User: What chemical problem does this site on the DUF4325 domain-containing protein from Pseudomonadota pose for a nanobody?

Target: MTTINVANDFSKWPAGRYRGDGPYSGEVFRDDVLVPALARAEIVEVQLDGARGYGSSFLEEAFGGLARLGKYTRQQLKERLKIVSLEDPSLPAEILFYIEKH

Starting nanobody: AVQLQASGGGFVQPGGSLRLSCAASGFMMASLKRGWFRQAPGKEREFVSAIRWATKIWYYADSVKGRFTISRDNSKNTVYLQMNSLRAEDTATYYCAAFSRPESMEQVLKFYWGQGTQVTVSS

Here is the predicted structure of the unmutated complex.
């Protein structure tokens, strides 16, 4: 198991959808952080507390986009991703919605 | 100032239904999420359901999926929670909330809470 702390390991201000929107966008987080972590650990914990917050475009591209890549099934993502968010307890359900919807 | 008023709580037997309402007054950005949280005595407040107001994307905690339905009435600036197949573990004070999700570095996550409404499920 590995833990990604978004605020400490990526950005306190994640924002934007695509790489062209900025260096802390959902596409960047997906490709440069999530995919490598899933390749090296069976369970990836994503700690969301400590950042300023998370926009729908960021979350949908990071997690919905992860499902769209086709590297993992939706069930695999549900079992292998552990989302922790005490500051905004709605985020785990929202992220699951994006994974399942894609 | 934004004010949220939750209503519709009450006493109901297991298997019963209730409909909660959350009316908002004051200006509220369409980008806000609106939703429901609940807190039982001695427990932490937990997420129940939310809707992104502008895009009508809605989602549920696993414990209520298939039993609860969130909806909105844009003309009344009101969010509803239809609660069916109620169980004793659904007993809690239910709070509605509106909360911002920053799309830019200048915004900070904020919660605007309404007063709670009590739901009691007991035989």
């Amino acid at each position: 198991m590995t833990t990604i702390n978004v605020a400490n390991d990526f950005s306190k201000w994640p924002a934007g959808r695509y790489r062209g929107d900025g260096p802390y966008s959902g596409e960047v987080f997906r490709d440069d952080v999530l995919v490598p972590a899933l390749a090296r650990a069976e369970i990836v914990e994503v700690q969301l507390d400590g950042a300023r917050g998370y926009g729908s475009s960021f979350l949908e591209e990071a997690f919905g986009g992860l499902a769209r890549l086709g590297k993992y099934t939706r069930q695999q993502l549900k079992e292998r991703l552990k989302i922790v968010s005490l500051e905004d307890p709605s985020l785990p359900a929202e992220i699951l919605f994006y994974i399942e919807k894609h | 100032a934004v004010q949220l008023q939750a209503s519709g709580g009450g006493f109901v037997q297991p298997g019963g239904s209730l409909r909660l309402s959350c009316a908002a007054s004051g200006f509220m950005m369409a980008s806000l999420k609106r939703g429901w949280f609940r807190q039982a005595p001695g427990k932490e407040r937990e997420f129940v359901s939310a809707i992104r107001w502008a895009t009508k994307i809605w989602y549920y905690a696993d414990s209520v999926k298939g039993r609860f339905t969130i909806s909105r009435d844009n003309s009344k600036n009101t969010v509803y929670l239809q609660m069916n197949s109620l169980r004793a573990e659904d007993t809690a004070t239910y709070y509605c909330a509106a909360f911002s999700r920053p799309e830019s570095m200048e915004q900070v996550l904020k919660f605007y809470w309404g007063q709670g409404t009590q739901v009691t499920v007991s035989s």

Expert: The site mixes acidic side chains, exposed loop backbone and aromatic rings on a helix. A binder must cover the nonpolar surface while replacing the water it strips from polar groups. All structures and outcomes here are computed predictions, with nothing measured in a lab. Numbering runs sequentially along each chain, without an antibody scheme.

User: How does mutating the binder's K to T at position 33 affect the thermodynamic favourability of binding?

Expert: It is predicted to fall sharply. In CDR1, K33 forms salt bridges with target D88 and E94 and a hydrogen bond to S90. Threonine is short and neutral, so it probably cannot link those acids, and this candidate has no reliable bound arrangement.

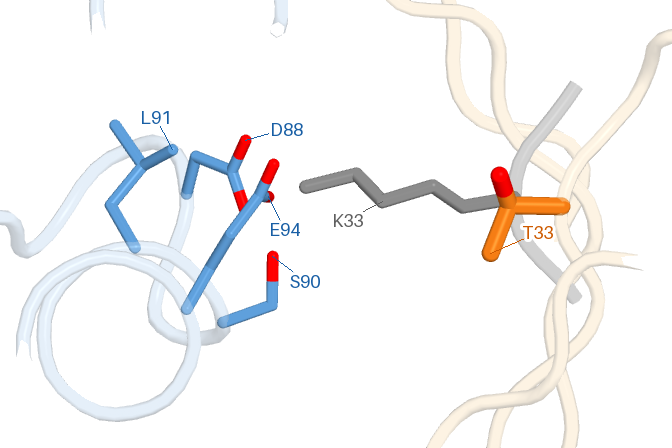
K to T at position 33 near target D88, S90 and E94, with the old side chain gray, the new one orange and target residues blue. Each close-up shows one of several predicted models, with close polar atoms joined by dashes; the text counts only contacts that most of the models share.

User: Does F to N at position 99 give the target a stronger partner?

Expert: Yes, a far stronger predicted partner, which becomes the current lead. This CDR3 residue trades packing against target S90 for a hydrogen bond to D88, plausibly because an amide suits the acidic surroundings. Several other contacts shift too, so that bond may be only part of the reason.

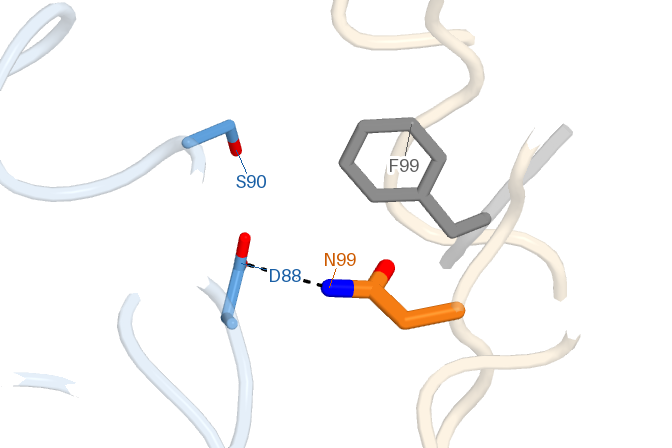
F to N at position 99, with target D88 and S90.

User: Is a candidate with I to L at position 57, M to V at 105 and V to M at 108 a stronger binder?

Expert: No, it is predicted to be weaker. In CDR2, L57 reaches target Y98 as well as F97. In CDR3, V105 still meets target W13 but loses a backbone hydrogen bond to target R52, while M108 keeps target G50 and loses E87. The losses may outweigh the gain, though no single mutation can be blamed.

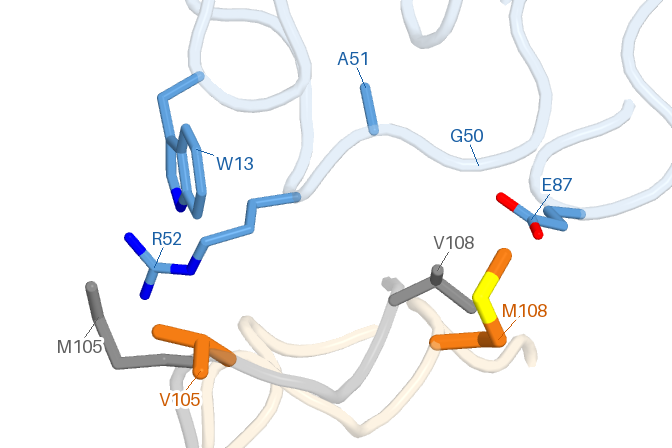
V to M at position 108 and M to V at 105, with target W13, G50, R52 and E87.

User: What does P to Y at position 102 do to the favourability of binding?

Expert: It goes down in the prediction. P102 rests against target R52 and makes a backbone hydrogen bond with it, whereas tyrosine finds no lasting contact. Binder S104 and Q107 also lose their bonds to that arginine, suggesting that proline helps shape CDR3.

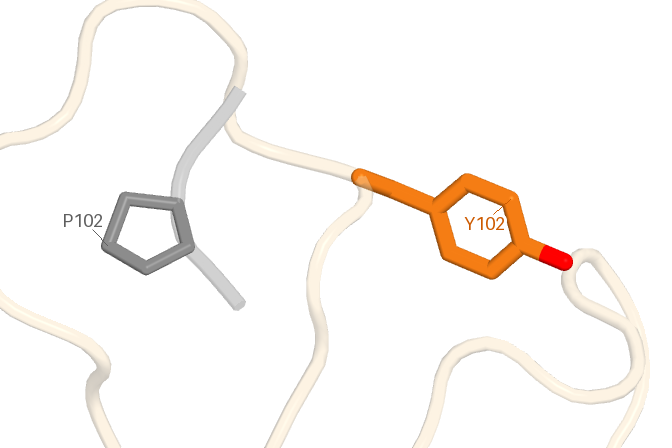
P to Y at position 102, with the old binder laid onto the new pose.

User: Do K to R at position 33, R to K at 52 and F to P at 111 make a stronger partner?

Expert: No, a much weaker one is predicted, with no dependable pose. In the current lead, binder R52 in CDR2 joins K33 in pairing with target E94 and bonds to the target's Y54 backbone. F111 in CDR3 covers target D88 and P89. The swaps preserve charge, so altered geometry or the lost ring may be responsible.

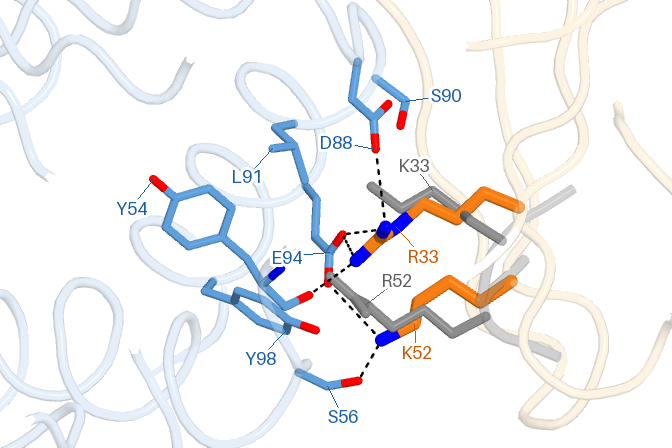
R to K at position 52 and K to R at 33, with target Y54, D88 and E94.

User: Is the candidate with F to W at position 111 a stronger binder?

Expert: Yes, it is predicted to be stronger and becomes the current lead, keeping N99. Tryptophan gives up target P89 but still lies against D88 and now hydrogen-bonds to it, while binder N99 loses its own bond there. The indole probably helps by offering both a broad face and an NH donor.

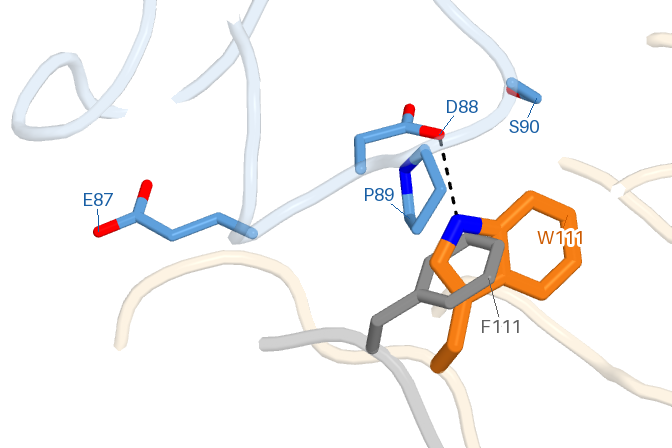
F to W at position 111, with target D88, P89 and S90.

User: How does V to G at position 108 affect the favourability of binding?

Expert: It is essentially unaffected in the prediction, so the current lead stays. Valine only grazes target A51 and E87, and glycine only grazes A51 and R52, so there seems little to lose. Binder L109 gains a backbone hydrogen bond with target R52, without evident benefit.

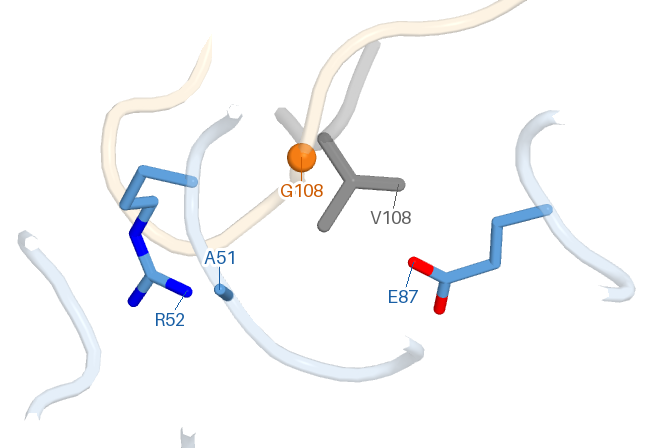
V to G at position 108, with target A51, R52 and E87.

User: Would R to P at position 52 give the target a stronger partner?

Expert: No, a far weaker one by prediction, with no convincing placement. Binder R52 bonds to the target's Y54 backbone, lies along G55 and S56, and forms a salt bridge with E94. Proline offers neither charge nor hydrogen-bond donors, and may also distort CDR2.

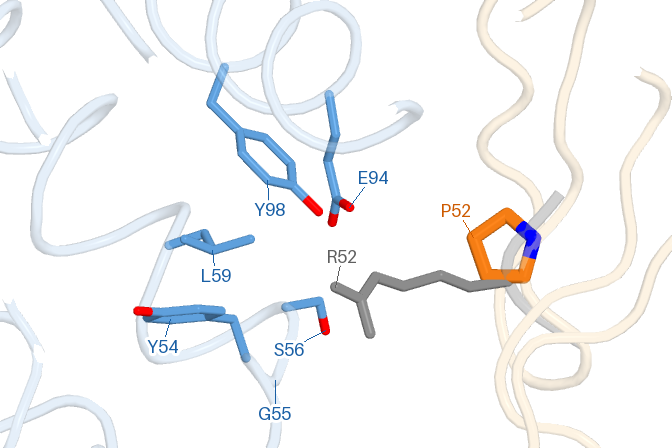
R to P at position 52, with target Y54, G55, S56 and E94.

User: Is binding stronger with M to G at position 105, E to R at 106 and L to Y at 109?

Expert: No, this candidate is predicted to bind about as well, and it is not kept. Position 105 loses target W13 and R52, position 106 loses a faint contact with that arginine, and position 109 remains peripheral. This stretch of CDR3 appears tolerant, although opposing effects could cancel.

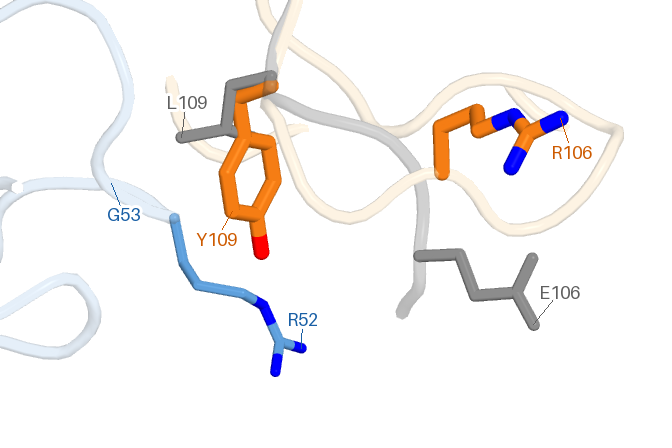
L to Y at position 109 and E to R at 106, with target R52 and G53.

User: What happens to the favourability of binding with R to N at position 52?

Expert: It drops steeply in the prediction, leaving the pose uncertain. Asparagine can donate hydrogen bonds, but it is neutral and probably too short to span target E94 and the Y54 backbone. Since it is gentler on a backbone than proline, losing arginine itself is the likely common cause.

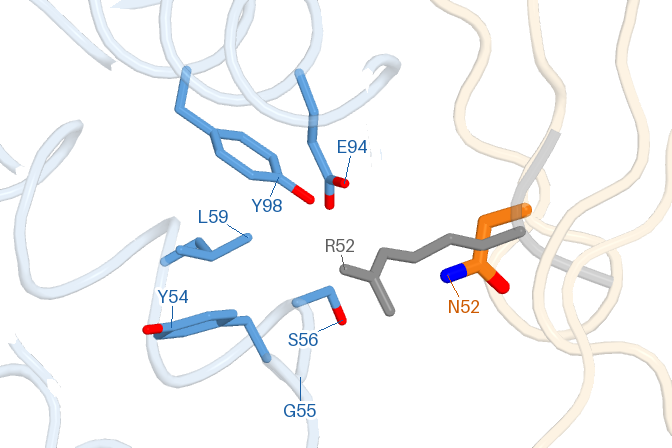
R to N at position 52, with target Y54, S56 and E94.

User: Does the target get a stronger partner from K to D at position 33, R to K at 52 and I to H at 57?

Expert: No, a much weaker one is expected, and no trustworthy complex emerges. Aspartate puts negative charge where lysine pairs with target D88 and E94, which probably causes repulsion. The arginine's contacts and isoleucine's packing against target F97 and Y98 are also at stake, so the causes cannot be separated.

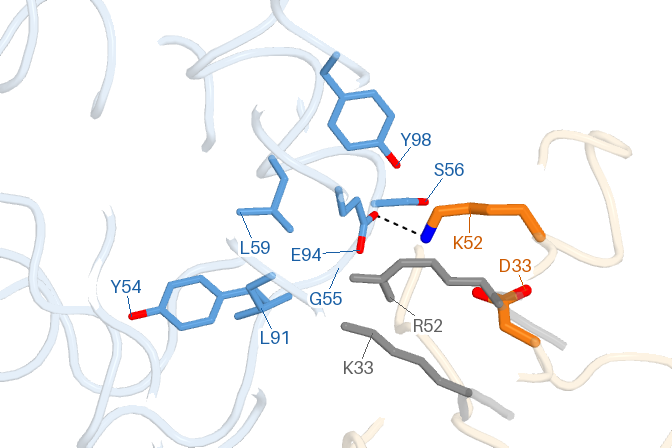
R to K at position 52 and K to D at 33, with target Y54, S56 and E94.

User: Is a candidate with K to L at position 33, T to Q at 55 and I to Q at 57 a stronger binder?

Expert: No, it is modelled as far weaker, without a settled pose. Leucine cannot replace lysine's salt bridges, and glutamine may suit target F97 and Y98 less well than isoleucine. Binder T55 only brushes target S56. The result fits a need for charge at position 33 without isolating it.

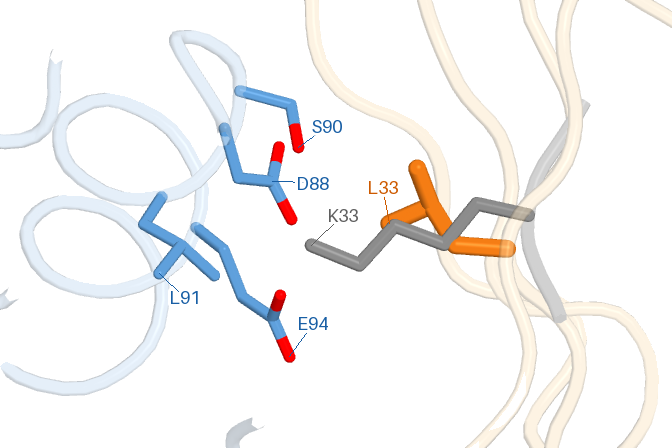
K to L at position 33, with target D88, S90 and E94.

User: How does R to I at position 101 change the favourability of binding?

Expert: It is predicted to go down. R101 in CDR3 hydrogen-bonds to the backbone of target R52, despite their like charges, while isoleucine holds no steady contact. That bond may be worth more than relief from repulsion, even with binder S104 and V108 gaining contacts.

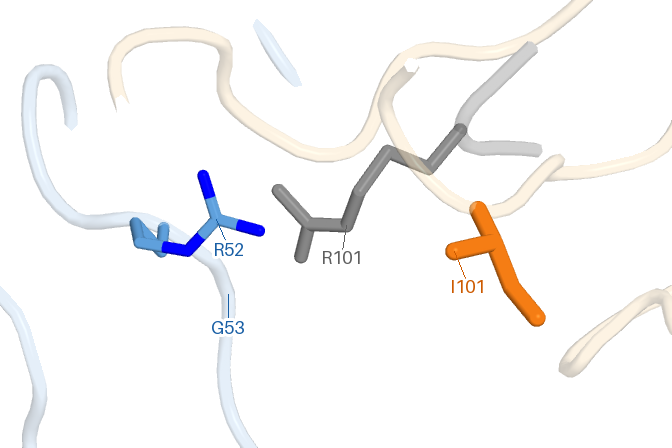
R to I at position 101, with target R52 and G53.

User: Do R to K at position 52, M to D at 105 and L to Y at 109 make a stronger partner?

Expert: No, a far weaker predicted partner. K52 keeps the salt bridge to target E94 and bonds to S56, but loses the Y54 backbone, and binder Y59 loses its bond to E94. D105 disengages and Y109 stays marginal. Earlier tolerance at 105 and 109 points toward the lysine, though the new aspartate could contribute.

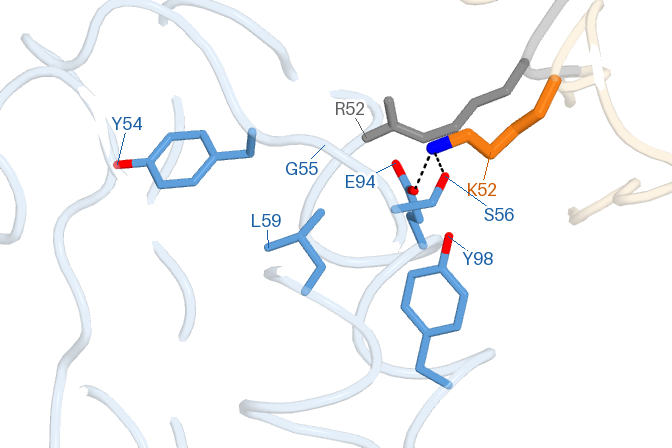
R to K at position 52, with target Y54, S56 and E94.

User: Is the candidate with only K to R at position 33 a stronger binder?

Expert: No, its computed binding is weaker. Arginine keeps the salt bridges to target D88 and E94 and the bond to S90, so those contacts do not explain the decline. Its bulk may nudge the interface, since binder R101 loses its bond to the target backbone while W111 gains contact with S90.

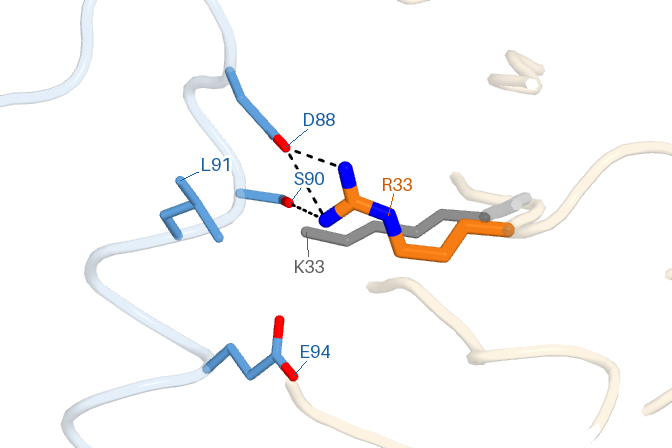
K to R at position 33, with target D88, S90 and E94.

User: How do W to Y at position 58, N to F at 99 and V to G at 108 affect the favourability of binding?

Expert: It goes up in the prediction, making this the current lead. F99 now presses against target D88, which N99 scarcely reaches in the W111 background, and binder R52 adds packing against E94. Y58 in CDR2 skims target F97 as tryptophan does, and G108 has no stable contact. No mutation earns sole credit, but the preference at 99 may depend on its neighbours.

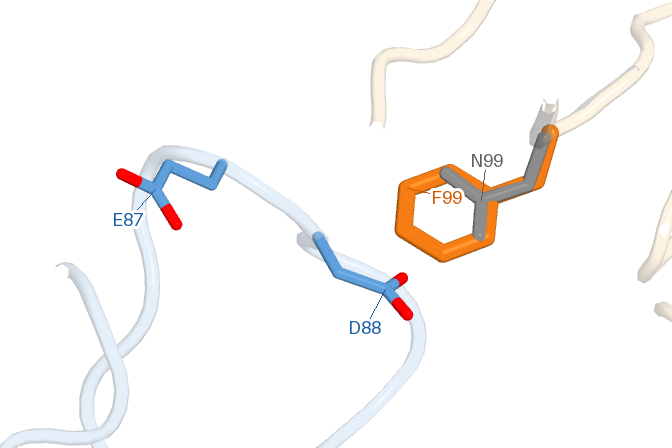
N to F at position 99, with target E87 and D88.

User: Do T to Q at position 55, F to N at 99 and R to Q at 101 give the target a stronger partner?

Expert: No, an equivalent one is predicted, so the current lead stays. Q55 remains at the edge of target S56, N99 gives up packing against D88, and Q101 loses the bond to target R52. New contacts from binder L109 to target R52 and G53, along with less charge repulsion, may compensate.

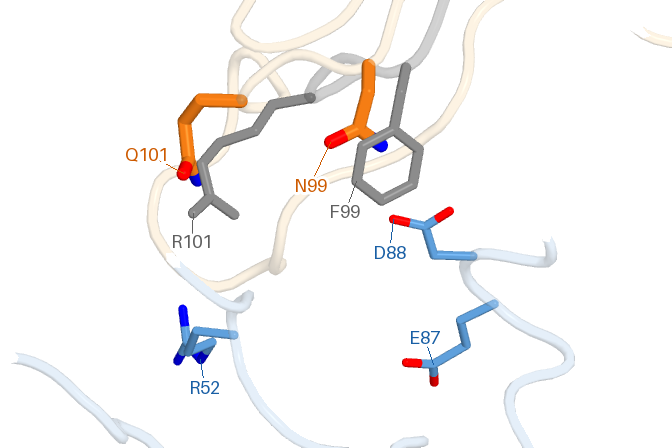
F to N at position 99 and R to Q at 101, with target R52, E87 and D88.

User: Which candidate ranks highest overall?

Expert: The one carrying W to Y at position 58, V to G at 108 and F to W at 111, with position 99 back at its starting F. Its modelled interface is confident, and it is predicted to bind far better than the start.

Sequence: AVQLQASGGGFVQPGGSLRLSCAASGFMMASLKRGWFRQAPGKEREFVSAIRWATKIYYYADSVKGRFTISRDNSKNTVYLQMNSLRAEDTATYYCAAFSRPESMEQGLKWYWGQGTQVTVSS

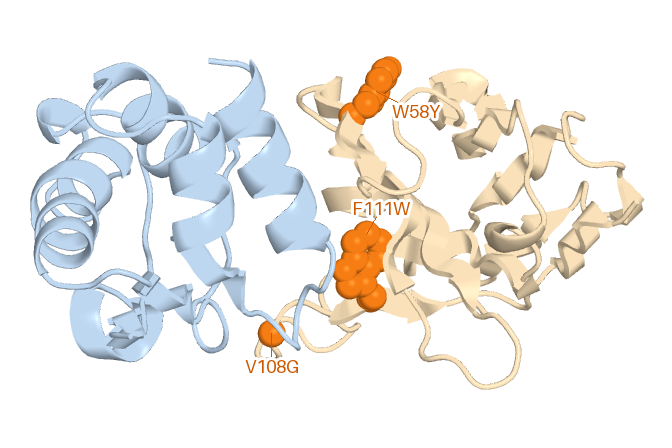
The whole final complex, with the target pale blue, the binder pale orange and side chains that differ from the start as orange spheres.

User: What does this target want from a binder?

Expert: The predictions favour two precisely fitted positive side chains: binder K33 between target D88 and E94, and binder R52 linking E94 to the Y54 backbone. They also favour tryptophan at 111, which both covers and hydrogen-bonds to target D88.

Around that centre, binder I57 and Y59 supply nonpolar surface for the helix bearing target F97, while framework F37 and F47 cover target P89, S90 and A93. Binder D62 and K65 form salt bridges with target K78 and E100, though their contribution is untested. Position 99 takes F or N depending on context, and 105 to 109 tolerate several, but not all, of the changes tried.

The predictions argue against replacing binder K33 or R52, even with a like charge, and against tyrosine at 102 or isoleucine at 101. At this acidic site, reach and hydrogen-bond geometry appear to matter along with charge.